Target, an HTH MerR-type domain-containing protein from an unclassified Caudoviricetes phage: MLKDNINYLRIGEVAKRIDKTTQTIKSWYGWAEFTGDKEIQSGLPTIYRFDKRGTRYFKESDIPQLEKWYNKYISYGTMSNYLKAKKK

Starting design, a 67-residue minibinder: GFDFVEFFVDEDFDEDETEEEMEEVLAELAEMLLAAGLSEPEVRQIIRAIYRAWRRRKRERRRRRQQ

Predicted structure:
């Protein structure tokens, strides 16, 4: 979807680009929100919702940031290990 | 605080998702919630609520196709 000369992707399109499922991507945001860890939250791109249905849109230019976020945390093996390493 | 059901089961629902894929996502979420300090009963309640809402959404999508 093009809006103000910015191309926005639905979560299904993002999932295909990074070879994940939509629910996997959703789980990353749920984890970030539930833990309240600002470093984790700031690393994830903003999800845009333009209508009352709340359809998730991602800026196409933000996809590299999303991949960087994932690659950072996969290095810990699990998210639990990341939390233990942060201790905060 | 955080509404897990609304976050995972909303209008941007992916009909292609299988029960097996959903179970895997929920298992990972359960481990994360336990690691974050929630009790087992709390985690089970959250997971069950998401799963029930997910199934309900699939039934609603079936009804729309039958109109």
């Amino acid at each position: 979807m093009l809006k103000d000369n910015i191309n926005y992707l639905r979560i299904g399109e993002v999932a295909k680009r990074i070879d994940k499922t939509t629910q996997t991507i959703k789980s990353w945001y749920g984890w970030a929100e539930f833990t309240g860890d600002k470093e984790i939250q700031s690393g994830l791109p903003t999800i845009y919702r333009f209508d009352k249905r709340g359809t998730r849109y991602f800026k196409e230019s933000d996809i590299p940031q999303l991949e960087k976020w994932y690659n950072k945390y996969i290095s810990y093996g699990t998210m639990s290990n990341y939390l233990k390493a942060k201790k905060k | 605080g955080f509404d897990f059901v609304e976050f995972f089961v909303d209008e941007d629902f992916d009909e292609d998702e299988t029960e097996e894929e959903m179970e895997e996502v929920l298992a990972e979420l359960a481990e994360m919630l336990l690691a974050a300090g929630l009790s087992e009963p709390e985690v089970r309640q959250i997971i069950r609520a998401i799963y029930r809402a997910w199934r309900r959404r699939k039934r609603e999508r079936r009804r729309r196709r039958q109109q």

The target site was largely helical, spanning Thr22 to Thr35 and parts of Tyr73 to Lys87, with basic loop residues such as Arg53 and Arg56 alongside. The starting design, the initial lead, could not be placed on the target with confidence. All structures and effects on binding were computational estimates, and none was measured.

The binder carrying glutamate in place of Asp10, tyrosine in place of Asp12 and isoleucine in place of Met32 was predicted to underperform the starting design. These substitutions, two in a loop and one in helix 2, left the pose uncertain, so no contacts could explain the result.

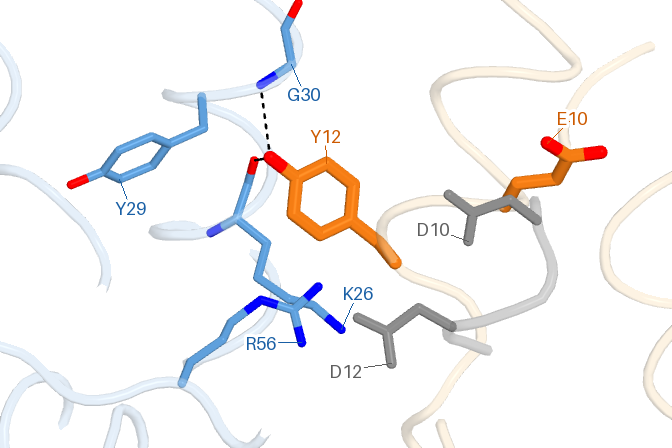
Binder Tyr12 and Glu10 near target Lys26, Tyr29, Gly30 and Arg56, with the old binder laid onto the new pose (old side chains gray, new orange, target blue). These views use one predicted model apiece and draw its polar contacts as dashes; the description keeps to bonds found in a majority of the models.

Introduced into the starting design, threonine in place of Phe4 and glutamate in place of Asp12 produced a predicted loss in binding. Helix 1 lost an aromatic ring and the loop acid grew longer, but again no reliable pose emerged to interpret.

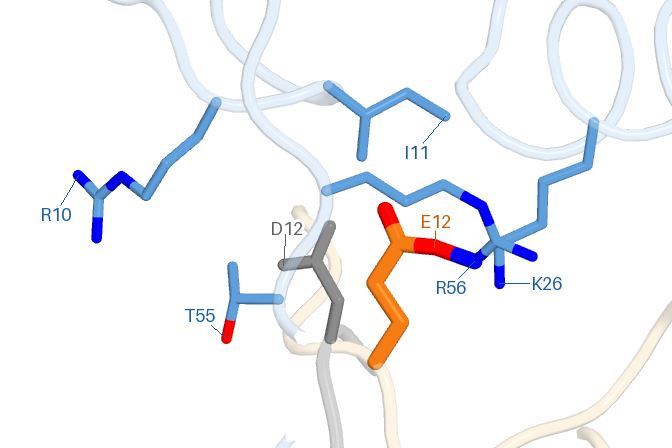
Glutamate in place of binder Asp12, with target Arg10, Ile11, Lys26 and Arg56.

Another variant had histidine in place of Phe7, aspartate in place of Glu19 and glutamate in place of Ala36. The predicted outcome was a large gain of affinity, and it became the current lead. A defined pose appeared, with His7 in helix 1 resting against target Lys26, Tyr29 and Gly30, hydrogen bonding to the Lys26 backbone and reaching Arg56 through its own backbone. Histidine keeps a flat ring while adding polar nitrogens, which plausibly suited this spot. In helix 2, Glu36 lay against target Phe34, Thr35 and Leu83, while Asp19 made no lasting contact. Their separate contributions were unresolved.

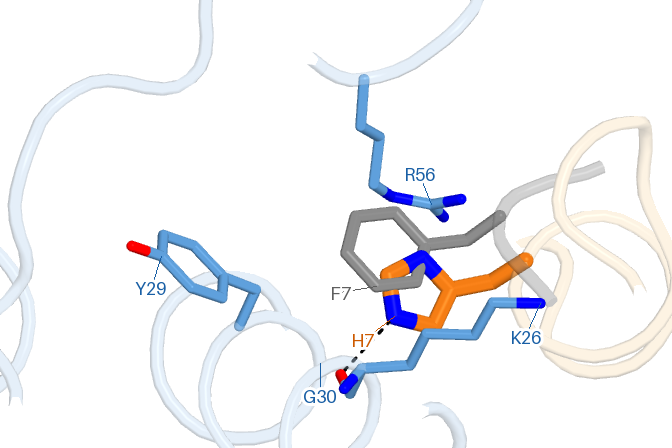
Histidine in place of binder Phe7, with target Lys26, Tyr29, Gly30 and Arg56.

The variant with threonine in place of Leu29 and proline in place of Glu40 was predicted to bind far more weakly than the current lead. Leu29 in helix 2 had only grazed target Trp31, and threonine hydrogen bonded to it. However, binder Glu11 no longer packed against target Arg53, and Glu17 lost its hydrogen bonds to target Thr22. Position 40 in helix 3 stayed off the interface.

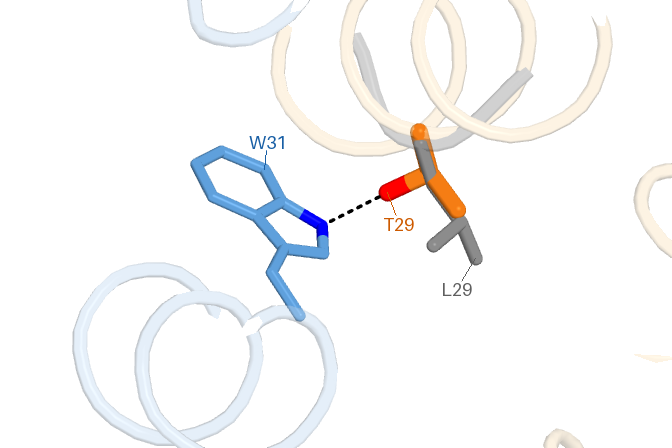
Threonine in place of binder Leu29, with target Trp31.

In the current lead, isoleucine in place of His7, alanine in place of Glu11 and leucine in place of Asp12 produced a large predicted loss in binding. The pose became uncertain. Glu11 and Asp12 had formed salt bridges with target Arg53 and Arg56, respectively. Nonpolar side chains could reproduce neither these nor the His7 ring's hydrogen bond.

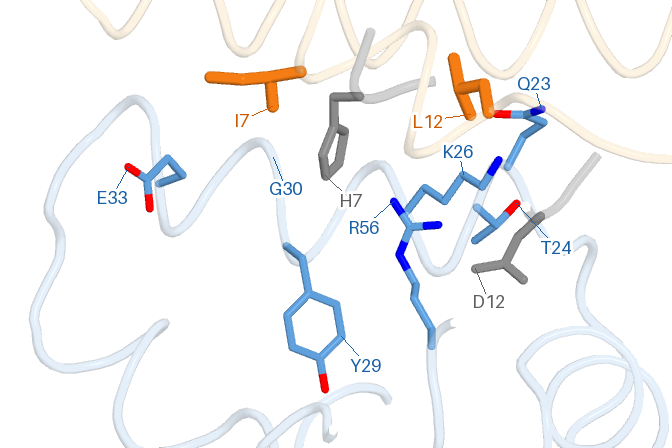
Binder Leu12 and Ile7 laid onto the earlier pose, with target Lys26, Tyr29, Gly30 and Arg56.

For alanine in place of Val25, glycine in place of Glu31 and proline in place of Glu36, the prediction was a large loss of affinity. No dependable pose remained. Val25 had packed against target Gln23 and Thr24, while Glu31 had only brushed target Thr78 and Ser80. Besides removing side-chain contacts, the substitutions may have destabilized helix 2, since glycine and proline both disfavor helices.

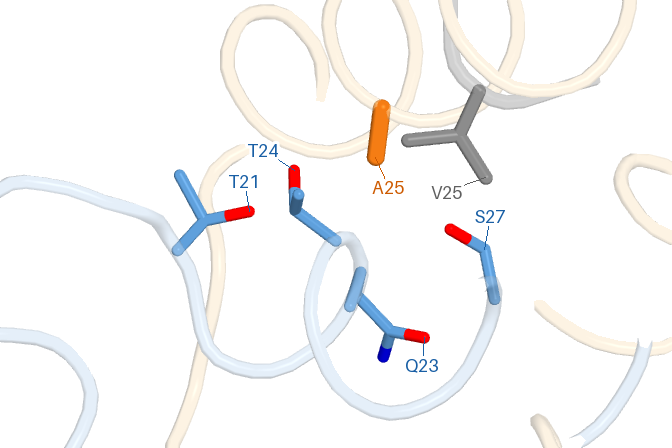
Alanine in place of binder Val25, with target Thr21, Gln23, Thr24 and Ser27.

The binder carrying serine in place of Ala35 and lysine in place of Glu36 was expected to fall far short of the current lead. Its placement was unresolved. Ala35 had sat against target Ser80, with a backbone hydrogen bond to Lys87. Reversing the charge at position 36, close to that lysine, may have been repulsive.

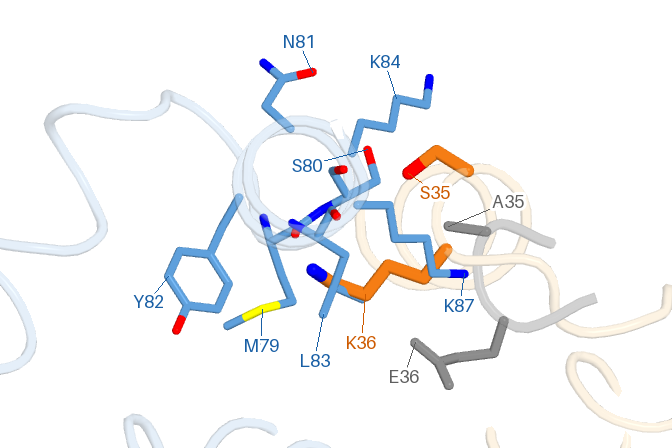
Binder Lys36 and Ser35 laid onto the earlier pose, with target Ser80, Leu83, Lys84 and Lys87.

Introduced together, tyrosine in place of Phe4, lysine in place of Glu21 and isoleucine in place of Leu33 sharply reduced predicted binding. The pose was lost. Phe4 and Leu33 had both packed against target Phe34, and Glu21 against target Thr21. An added hydroxyl or altered branching might have disturbed the nonpolar fit, although the charge reversal could also have been responsible.

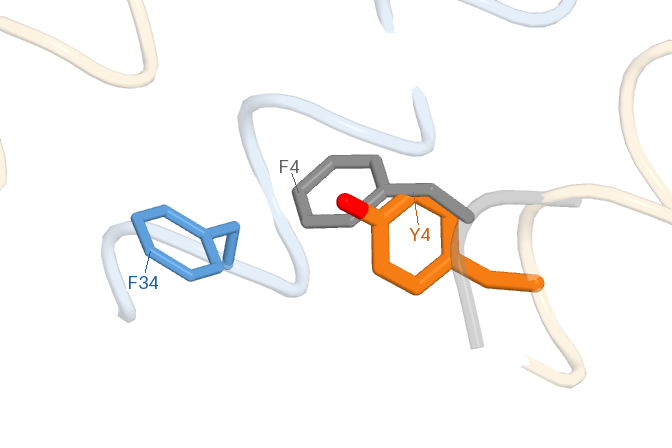
Tyrosine in place of binder Phe4, laid onto the earlier pose beside target Phe34.

A further variant had serine in place of His7 and aspartate in place of Glu28. The computed outcome was a large loss of affinity, with no trustworthy pose. Glu28 in helix 2 had packed against target Trp31 and Thr78 and hydrogen bonded to the Met79 backbone. Aspartate may have been too short for this, and serine lacked the ring that had covered target Lys26, Tyr29 and Gly30.

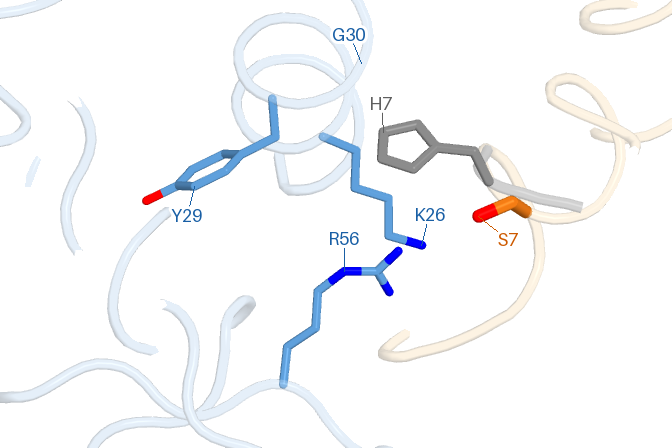
Serine in place of binder His7, with target Lys26, Tyr29, Gly30 and Arg56.

With serine in place of Met22 and isoleucine in place of Ala35, the binder was predicted to underperform the current lead by a wide margin. It no longer adopted a defined pose. Serine removed most of the side chain that had lain against target Gln23, while isoleucine may have been too bulky beside target Ser80.

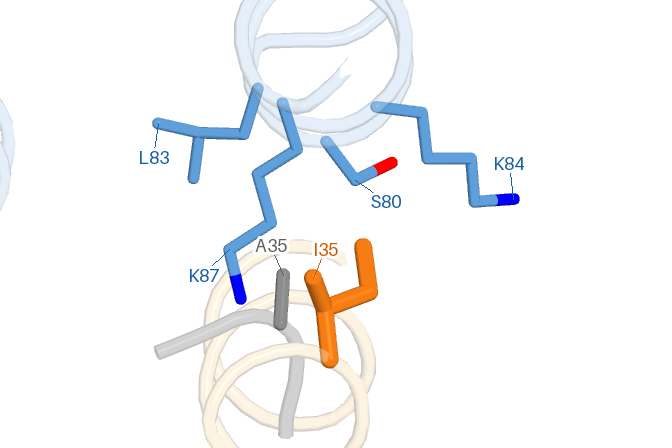
Isoleucine in place of binder Ala35, with target Ser80, Leu83, Lys84 and Lys87.

Added to the current lead, threonine in place of Asp10, threonine in place of Glu21 and tyrosine in place of Met32 produced a steep predicted loss in binding. The pose became unreliable. Asp10 had formed salt bridges with target Lys26 and Arg56, which neutral threonine could not do, and Glu21 had touched target Thr21. Flexible Met32 had nestled among target Trp31, Phe34, Thr35, Met79 and Leu83, where a rigid ring may have fitted poorly.

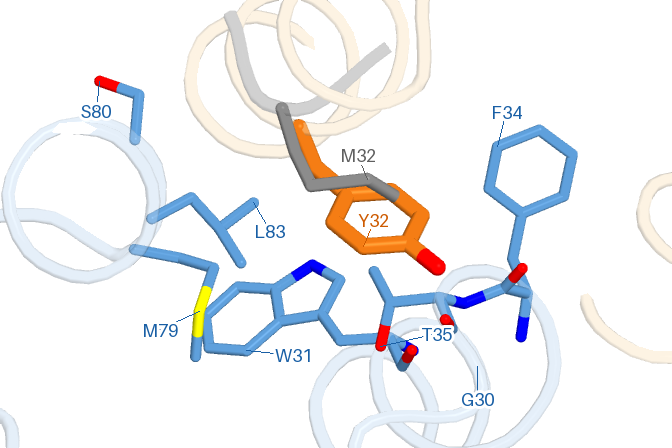
Tyrosine in place of binder Met32, laid onto the earlier pose with target Trp31, Phe34, Thr35, Met79 and Leu83.

For aspartate in place of Glu17 and tyrosine in place of Leu29, the expected outcome was much lower affinity. No clear pose survived. From its loop, Glu17 had packed against target Thr21 and Thr22 and hydrogen bonded to the latter's side chain and backbone. The shorter acid may not have reached, and tyrosine may have disturbed the packing of helix 2 near target Trp31.

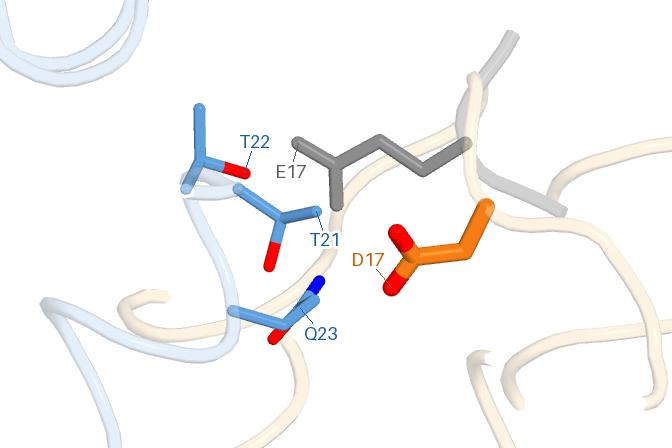
Aspartate in place of binder Glu17, laid onto the earlier pose with target Thr21, Thr22 and Gln23.

The binder carrying tryptophan in place of Phe4, leucine in place of Glu11 and valine in place of Glu21 was predicted to trail the current lead badly. Trp4 kept the contact with target Phe34 and extended to Gly30, and Val21 still met target Thr21. However, Leu11 could not form the salt bridge and only skimmed target Arg53. Binder Glu17 also loosened from target Thr22, and Val25 left target Thr24, suggesting a wider shift in fit.

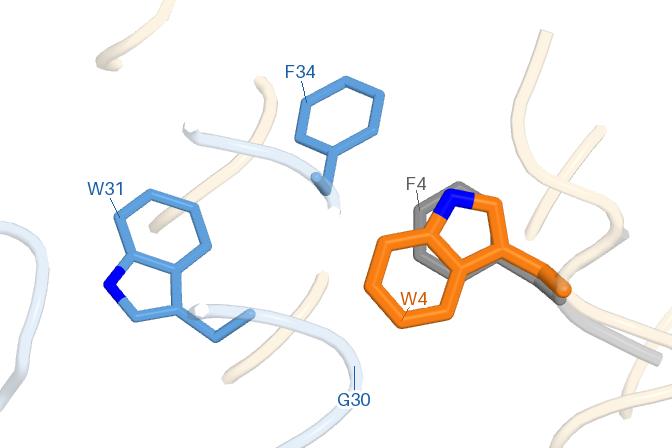
Tryptophan in place of binder Phe4, with target Gly30, Trp31 and Phe34.

Combining leucine in place of Phe4, lysine in place of Glu31 and isoleucine in place of Met32 produced a large computed loss in binding. The placement became uncertain. Leucine gave up the aromatic pairing with target Phe34, and branched isoleucine may not have followed methionine into the nonpolar patch. Lys31 reversed a charge at the interface edge.

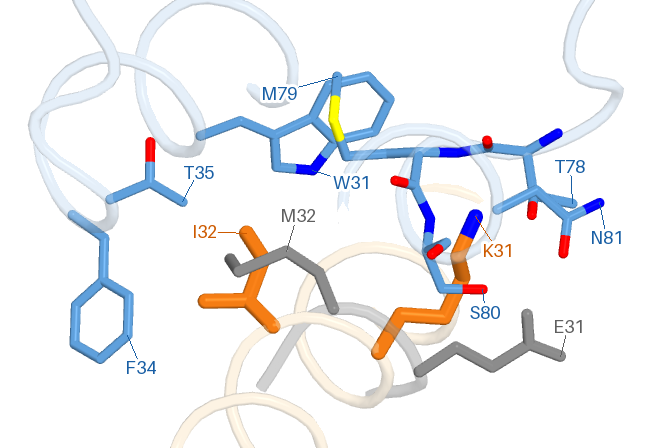
Binder Ile32 and Lys31 laid onto the earlier pose, with target Trp31, Phe34, Thr78, Met79 and Ser80.

Another variant had alanine in place of Val43 and arginine in place of Lys58. The predicted outcome was a gain of affinity, making it the current lead. Neither helix 3 position held a steady target contact before or after, and binder Glu11 lost its salt bridge with target Arg53. The contacts therefore did not explain the gain, though both new residues favor helices and may have steadied the fold.

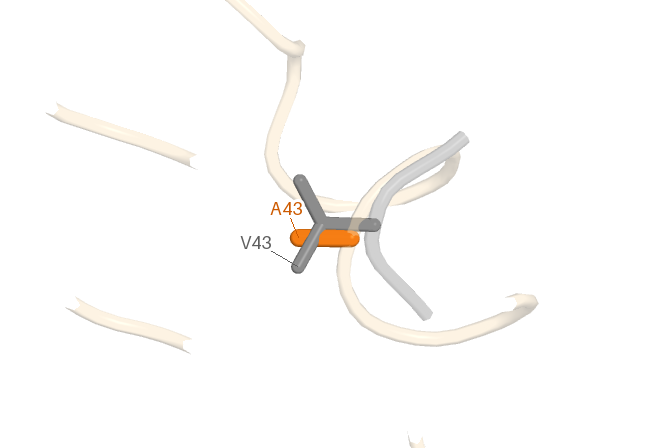
Alanine in place of binder Val43, with no target residue close enough to be drawn.

The variant with alanine in place of Val9, valine in place of Ala35 and glycine in place of Pro41 was predicted to bind far less well than this lead. Position 35 exchanged target Ser80 for Lys84 and Lys87, with a backbone hydrogen bond to Lys87. Positions 9 and 41 stayed off the interface. Binder Glu17 gained a hydrogen bond to target Gln23, Glu28 regained target Trp31 and Met79, and Trp54 left Gln23. These mixed changes did not explain the loss.

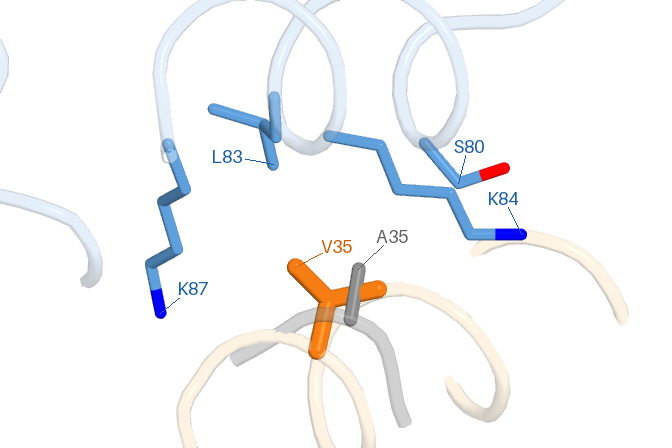
Valine in place of binder Ala35, with target Ser80, Leu83, Lys84 and Lys87.

The best design carried His7, Asp19, Glu36, Ala43 and Arg58. It had a confidently modelled interface and was predicted to bind far better than the starting design.

Final design: GFDFVEHFVDEDFDEDETDEEMEEVLAELAEMLLAEGLSEPEARQIIRAIYRAWRRRRRERRRRRQQ

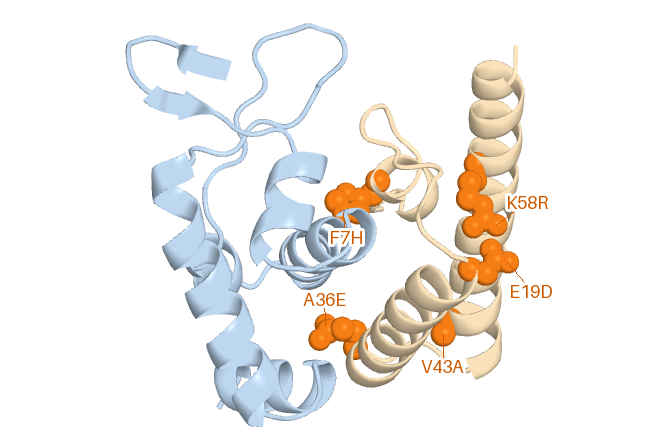
The final complex, with the target pale blue, the binder pale orange and side chains differing from the start as orange spheres.

For this target, the predictions favored a binder that combined polar anchors with nonpolar packing, although no substitution was tested alone. On the polar side, they favored histidine at position 7 against target Lys26, Tyr29 and Gly30, and aspartates at 10 and 12 to pair with target Lys26, Arg10 and Arg56. Full-length glutamates suited positions 17, 28 and 36, which in the final design met target Thr22, Tyr73 and Lys87, respectively. The salt bridge from binder Glu11 appeared dispensable.

On the nonpolar side, the predictions favored flexible methionine at position 32 against target Trp31, Phe34 and Met79, with binder Phe4, Leu33 and Leu38 also covering Phe34. Binder Met22, Val25 and Trp54 packed around target Gln23, and a small alanine suited position 35 beside target Ser80. The combinations they disfavored neutralized, reversed or shortened interface acids, enlarged positions 32 or 35, or put glycine and proline into the helices, and an added local contact was not enough to rescue a variant.